The target is the heme NO binding protein from Raineya orbicola.

Target sequence: MHGTIHYCLEETIIHKYGREKWQECLKAFNLPPNHSFITQIKEDIDEALTIDFIFKSAEILGISLQQLFDDFGIYWCTEYAPKLYSAFYKGANTTKDMVLKLTKIHEMFGKIRETAQPPRFEYKELAPNKYEVEYISQRKLFDLYISLVKGLDVYFNNQIHIEKISENKAIMTFSHY

Starting minibinder sequence: MTEKQREGLRLLREVIEEAEELGSDELVFAAKATQEAIRDYYDDDELEEQIRFLQEFLERLERAR

Predicted starting complex, target first:
């Protein structure tokens, strides 16, 4: 798991819940109150530790795990990425445009990193406005992916509908395509 | 090229340097792509918001060191 997720979760909690709540999360994880994950962006963090940190943070914040994922998706897609990844946004007009771009970006970085089982997406067009997405990876964060797609739709306001049909498959229906 | 475009490009160069030091190929790629977009076309209001975000991001990196 990339350290980027931890840093963006840190920013999500600070932005939405405040620095005091972030310090409570740090304390619950036995970290100092000035700790920041920004210096660990490269570090490949164990998935179990990432999940444990997210569970503990949601408990401290008094929200569900899914709500924390959704908060992360909104912050990432509407605040963080438009500033640091703005080139991808400038070339996109709809949520669908960005969803299809995510497959290309993910595949490109998977090839560069040369992992045994890189994360990837497969899309099946059911109709011009309807896609089945399958998440093919040993990383079991499909719920986070769905939250990122929902966050993209907050940015573009295309009123996307997402129906999760299994642990790794969903049907996405786009109102604008 | 406007003053805000030059400042945005400068801040992104600093982000690239920090990302290289941290070993984040993803952030390097994203920051370089954003520099290209700034050179071509950017709204002054968008640039102002981006400049403030980048300044804060770099300050966070400095404090975390």
């Amino acid at each position: 798991m990339h350290g980027t997720i931890h840093y963006c979760l840190e920013e999500t909690i600070i932005h939405k819940y405040g620095r005091e709540k972030w310090q409570e999360c740090l304390k619950a994880f036995n970290l100092p109150p000035n700790h920041s994950f920004i210096t660990q962006i490269k570090e490949d963090i164990d998935e179990a530790l990432t999940i444990d940190f997210i569970f503990k943070s949601a408990e401290i914040l008094g929200i569900s795990l899914q709500q924390l994922f959704d908060d992360f998706g909104i912050y990432w897609c509407t605040e963080y990425a438009p500033k640091l990844y703005s080139a991808f946004y400038k070339g996109a007009n709809t949520t669908k445009d960005m969803v299809l771009k995510l497959t290309k970006i993910h595949e490109m970085f998977g090839k560069i990193r040369e992992t045994a089982q890189p994360p990837r997406f497969e899309y099946k067009e059911l109709a011009p406005n309807k896609y089945e997405v399958e998440y093919i990876s040993q990383r079991k964060l499909f719920d986070l992916y769905i939250s990122l797609v929902k966050g993209l739709d907050v940015y573009f306001n295309n009123q996307i509908h997402i129906e999760k049909i299994s642990e790794n498959k969903a049907i996405m229906t786009f109102s604008h395509y | 090229m406007t003053e805000k475009q030059r400042e945005g490009l400068r801040l992104l160069r600093e982000v690239i340097e920090e990302a290289e030091e941290l070993g984040s190929d993803e952030l390097v790629f994203a920051a370089k792509a954003t520099q290209e977009a700034i050179r071509d076309y950017y709204d002054d209001d968008e640039l102002e918001e981006q400049i403030r975000f980048l300044q804060e991001f770099l300050e966070r990196l400095e404090r975390a060191r």

All structures and binding outcomes here are a model's predictions, not experimental measurements.

Problem: What happens when the binder takes on two aromatic rings through A33→F/L61→F?

Solution: The pair is predicted to be neutral. On helix 2, A33 only grazes target A87, whereas F33 rests against target A87, F88 and M108. On helix 3, F61 keeps leucine's contact with target I38 and adds I41. However, the binder shifts and gives up packing elsewhere, which may cancel the gains. The starting design remains the parent sequence.

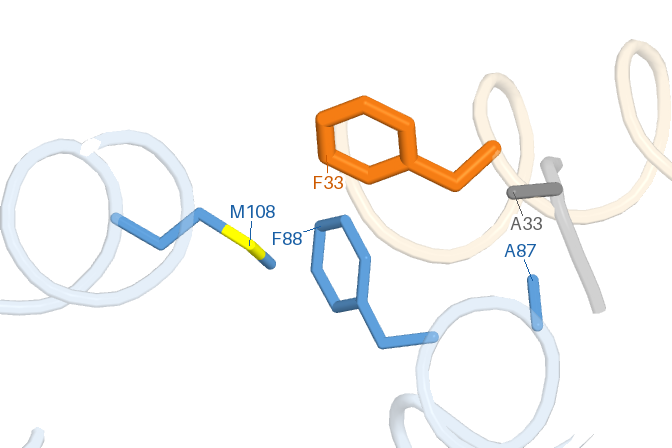
A33→F beside target A87, F88 and M108, with the old side chain gray, the new one orange and target residues blue. Only one of the repeated predictions is pictured each time, with dashes for its possible hydrogen bonds; the text counts only contacts that most of the models share.

Problem: How does shortening two binder side chains with A30→G/E46→D turn out?

Solution: By the model, this variant is less likely to bind, so it is dropped. In the parent sequence, A30 on helix 2 sits against target Y85, and E46 on helix 3 forms a salt bridge with target K90. The variant cannot be placed reliably. Glycine may loosen the helix, or aspartate may fall short of the lysine.

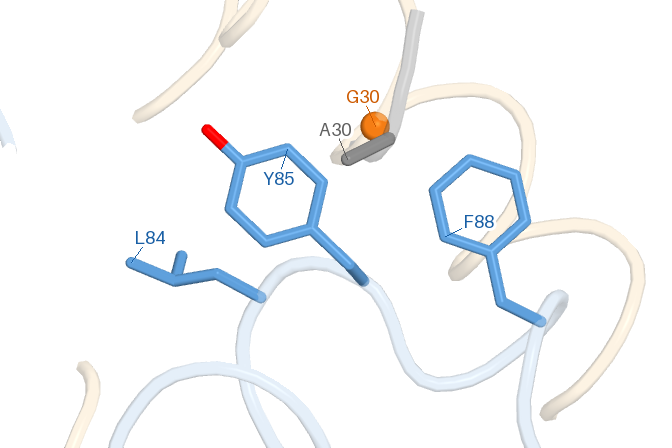
A30→G near target L84, Y85 and F88.

Problem: What does A31→D/Y42→M do to the binder?

Solution: It is predicted to be strongly deleterious and is discarded. A31 on helix 2 originally brushes target L84, while loop residue Y42 hydrogen-bonds to target S86 and lies against K90. No dependable arrangement emerges for the variant. Losing the tyrosine hydroxyl and placing a charge near a leucine are both plausible causes.

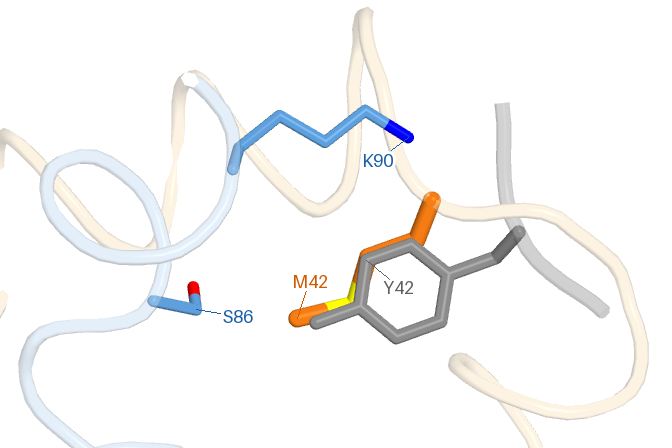
Y42→M near target S86 and K90.

Problem: What if two glutamates on binder helix 3 are replaced, as E46→Y/E49→K?

Solution: The prediction is neutral, and the parent sequence stands. Y46 trades the salt bridge to target K90 for packing against S86 and K90, plus hydrogen bonds to S86 and the A87 backbone. K49 loses glutamate's faint contact with target K83. The binder shifts and its Y42 stops bonding to target S86, so the new contacts may merely replace old ones.

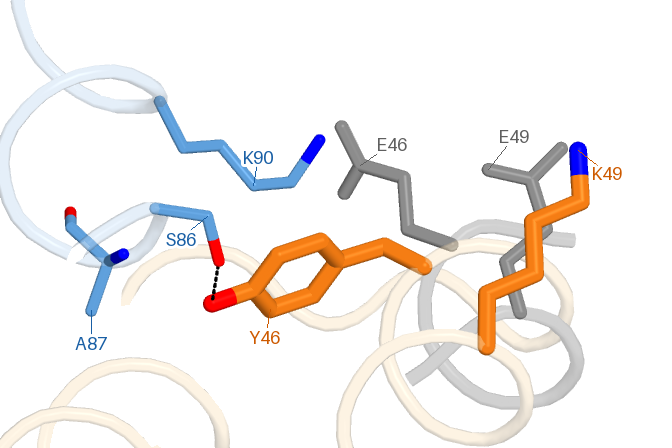
E46→Y/E49→K with target S86, A87 and K90, the old binder overlaid on the new pose.

Problem: How does the binder respond to E26→L on helix 2?

Solution: This substitution is predicted to be beneficial. Glutamate leans on target F109, while leucine reaches target Y85 and F88 as well. Nearby, binder D25 gains contact with target F109, and binder A30 with target F88. A reasonable inference is that this aromatic patch prefers an uncharged neighbor at position 26. L26 enters the parent sequence.

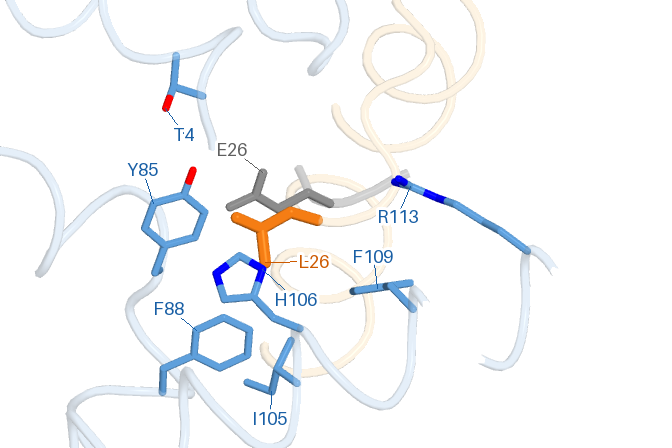
E26→L among target T4, Y85, F88, I105, H106, F109 and R113.

Problem: What follows from F57→I on binder helix 3?

Solution: The model finds binding less likely, so F57 stays. Its ring spans target I38, I41 and L84, whereas isoleucine only skims L84, and the binder shifts. Both side chains are hydrophobic, which suggests that reach or shape matters here.

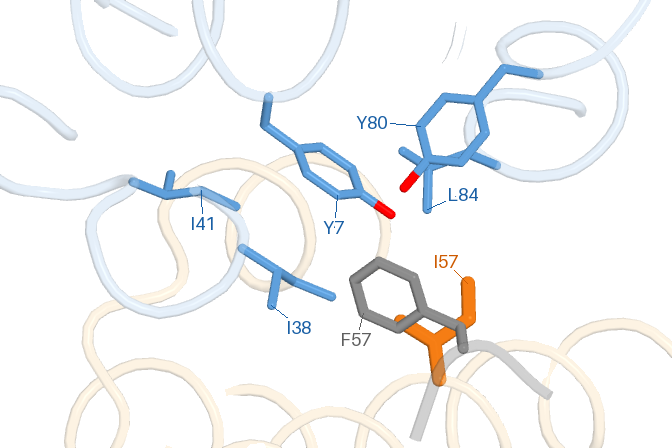
F57→I beside target Y7, I38, I41, Y80 and L84.

Problem: What is the effect of L26→S/R65→Q, on the binder's helix 2 and at its C terminus?

Solution: Together they are predicted to be beneficial, and both are carried forward. Serine exchanges leucine's aromatic packing for light contacts with target H2, T4, Y85 and F109. Q65 just reaches target K42, where arginine had no stable partner. Binder F29 gains target Y85 and I112, although some other packing disappears. Perhaps a small, still uncharged residue lets the helix settle differently, but neither substitution can be credited alone.

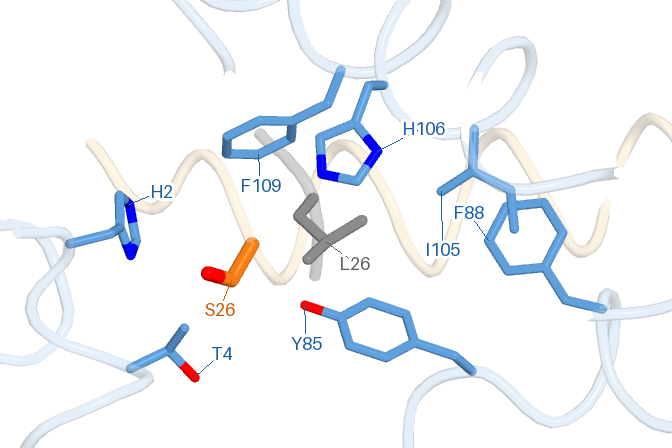
L26→S among target H2, T4, Y85, F88, I105, H106 and F109.

Problem: How does the binder fare with Y41→V/R60→H?

Solution: It is far less likely to bind, by the model, and neither substitution is kept. Loop residue Y41 normally covers target K90 and G91, and R60 on helix 3 hydrogen-bonds to target Y7. The shorter replacements may miss these partners, but the variant's placement is too uncertain to tell.

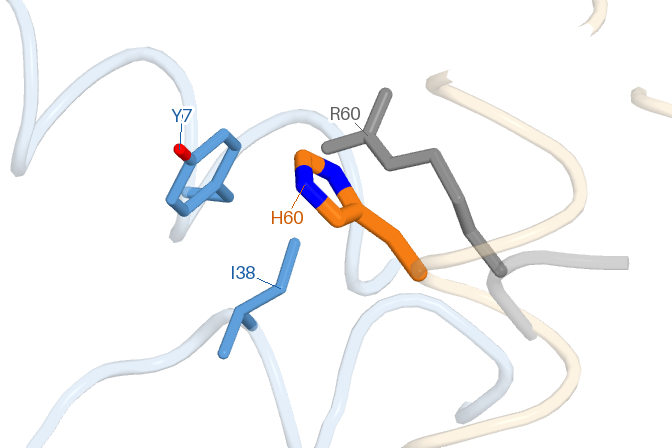
R60→H near target Y7 and I38.

Problem: What comes of K32→I/Y42→D in the binder?

Solution: The combination is predicted to be deleterious and is set aside. On helix 2, I32 firms up lysine's slight contact with target I112. In the loop, D42 loses tyrosine's hydrogen bonds to target S86 and the A87 backbone, along with its packing against A87 and K90. Binder Y41 takes over those bonds but leaves target G91, apparently an incomplete repair.

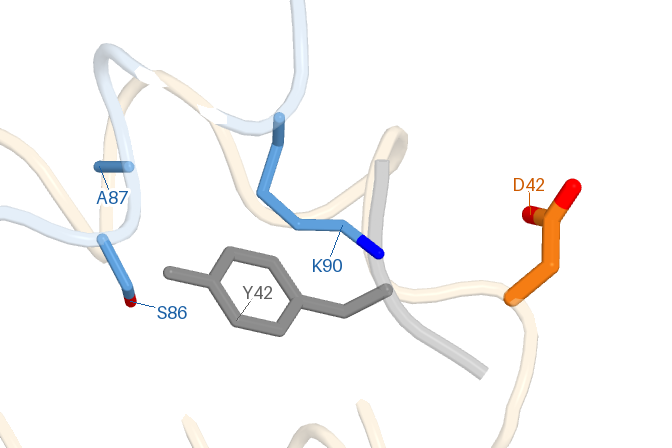
Y42→D beside target S86, A87 and K90.

Problem: What does removing a charge from binder helix 2 with D25→A do?

Solution: It is predicted to be neutral, so the parent sequence keeps D25. Alanine gives up the salt bridge to target R113 but still contacts both F109 and R113, and binder F57 picks up target Y7. The salt bridge therefore seems dispensable.

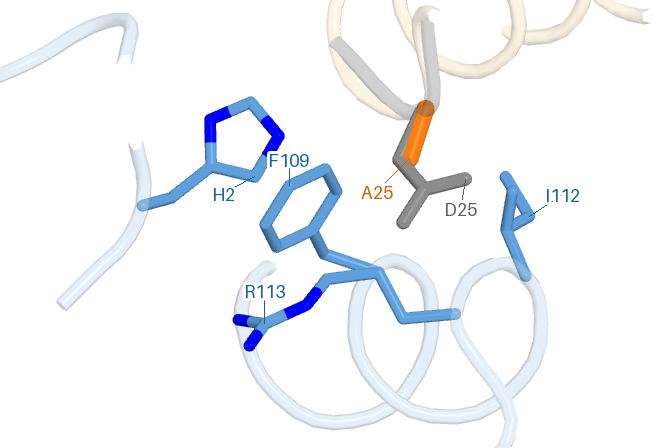
D25→A near target H2, F109, I112 and R113.

Problem: Where does L27→I/A30→H on helix 2 leave the binder?

Solution: The model makes it much less likely to bind, and the pair is rejected. I27, like leucine, only grazes target L84. H30 retains alanine's contacts with target L84 and Y85 and adds a hydrogen bond to the L84 backbone. Yet binder F29, Q50 and F57 lose their respective contacts with target Y85, S86 and L84. Histidine's bulk may disturb a close fit, though this round does not isolate it.

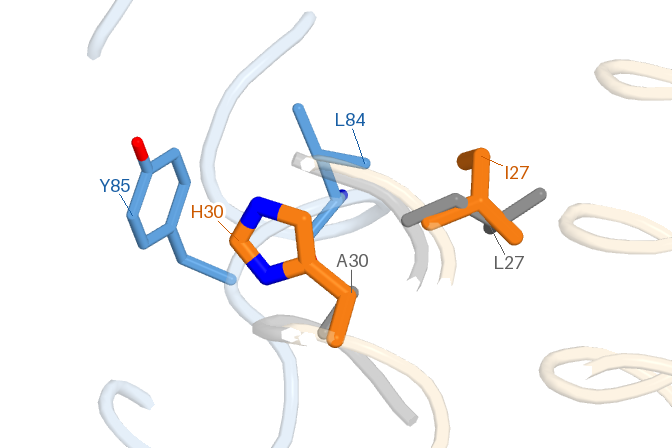
L27→I/A30→H beside target L84 and Y85.

Problem: What happens with a larger aromatic side chain in the binder's loop, Y42→W?

Solution: The substitution is predicted to be deleterious, and Y42 is retained. Tryptophan makes no lasting contact, forfeiting tyrosine's hold on target S86, A87 and K90. Binder Y41 again inherits the hydrogen bonds and leaves target G91, while binder L61 loses target I41. Tyrosine's size and hydroxyl together probably suit this site, consistent with the methionine and aspartate rounds.

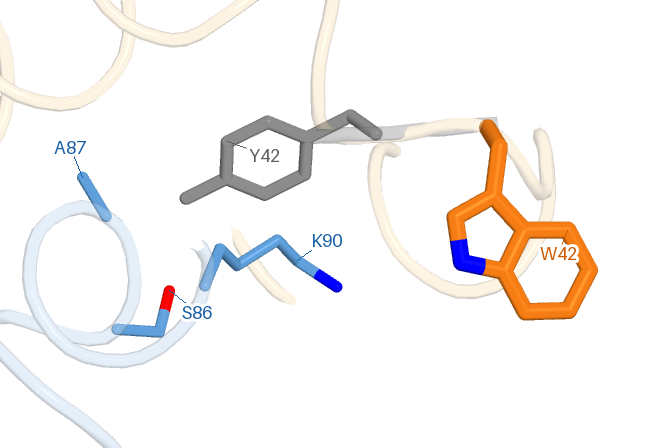
Y42→W beside target S86, A87 and K90.

Problem: And what of Y41→F, next door in the same loop?

Solution: Here the predicted effect is neutral, leaving the parent sequence unchanged. Phenylalanine lies against target K90 and G91 just as tyrosine does, suggesting that the ring matters more than the hydroxyl.

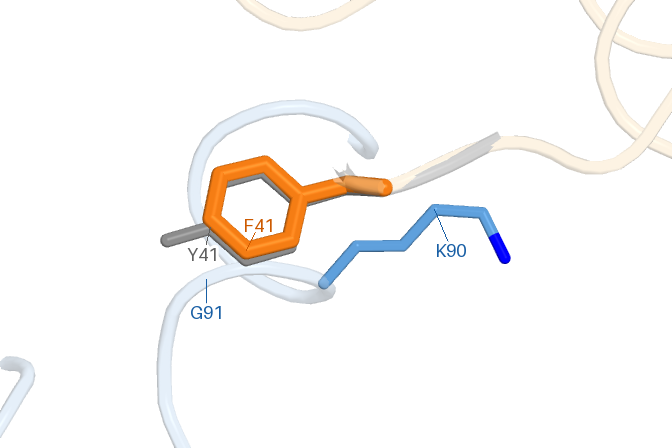
Y41→F beside target K90 and G91.

Problem: How does exchanging a ring for a charge, F53→E on binder helix 3, play out?

Solution: Binding is about as likely as before, by the model, and F53 stays. Phenylalanine rests against target K83 and L84, whereas glutamate scarcely reaches K83. The contacts do not explain why losing this packing costs so little.

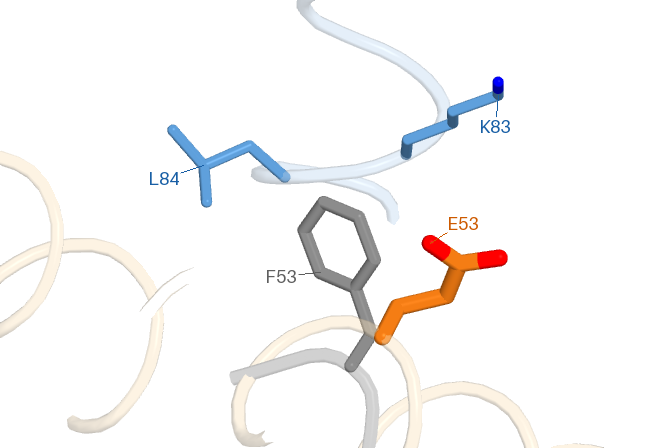
F53→E near target K83 and L84.

Problem: What results from D25→W/F29→L on binder helix 2?

Solution: The pair is predicted to be beneficial and is adopted. W25 loses the salt bridge to target R113, keeps packing against F109 and R113, and adds I112. L29 preserves phenylalanine's contacts with target Y85, F88, M108, F109 and I112, dropping only I105. Binder S26 also settles against target T4. The pair may cover this hydrophobic patch more snugly. Their shares are unresolved, though D25→A suggests that charge removal alone is not enough.

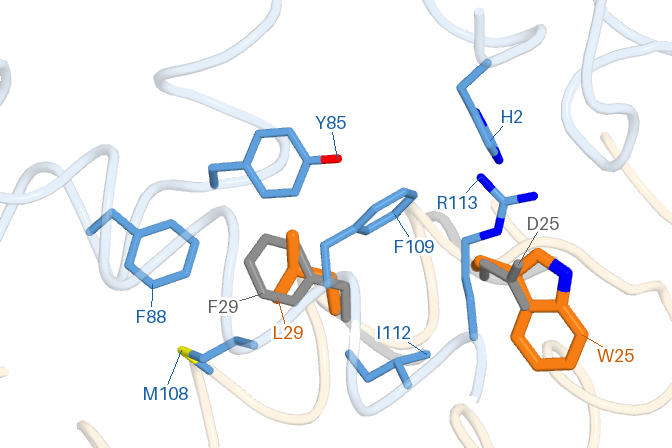
D25→W/F29→L among target H2, Y85, F88, M108, F109, I112 and R113.

The best design overall carries D25→W/E26→S/F29→L/R65→Q. By the model, it is far more likely to bind than the starting design, and its interface is predicted with confidence.

Final sequence: MTEKQREGLRLLREVIEEAEELGSWSLVLAAKATQEAIRDYYDDDELEEQIRFLQEFLERLERAQ

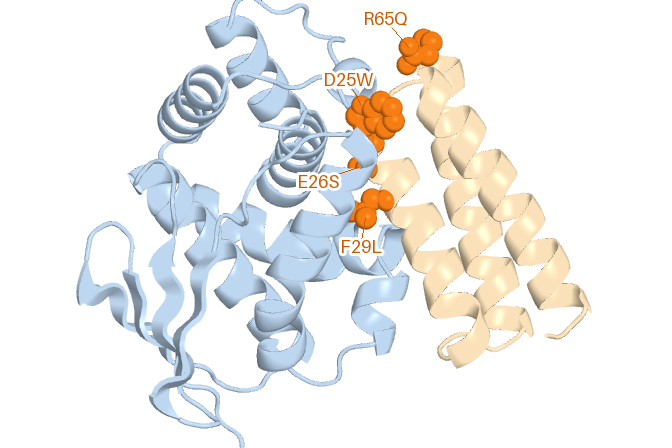
The final complex, with the target pale blue, the binder pale orange and side chains that differ from the start as orange spheres.

The predictions favor a binder whose helix 2 presents a largely nonpolar face to target Y85, F88, M108, F109 and I112. Tryptophan at binder position 25 paired with leucine at 29 serves well, alongside an uncharged residue at 26 and alanine at 30. In the binder's loop, they favor an aromatic ring at 41 against target K90 and G91, and tyrosine at 42 for hydrogen bonds to target S86 and A87. On helix 3, phenylalanine is preferred to isoleucine at 57, beside target I41. Binder E46, Q50, R60 and Q65 supply polar links to target K90, K83 and S86, Y7, and K42 respectively, though none is tested alone.

The clearest substitutions to avoid are Y42→W and F57→I. Glycine or histidine at 30, aspartate at 31, methionine or aspartate at 42, and Y41→V/R60→H also look unfavorable, on the evidence of pairs only. Extra contacts are no guarantee of better predicted binding, especially when they displace existing ones.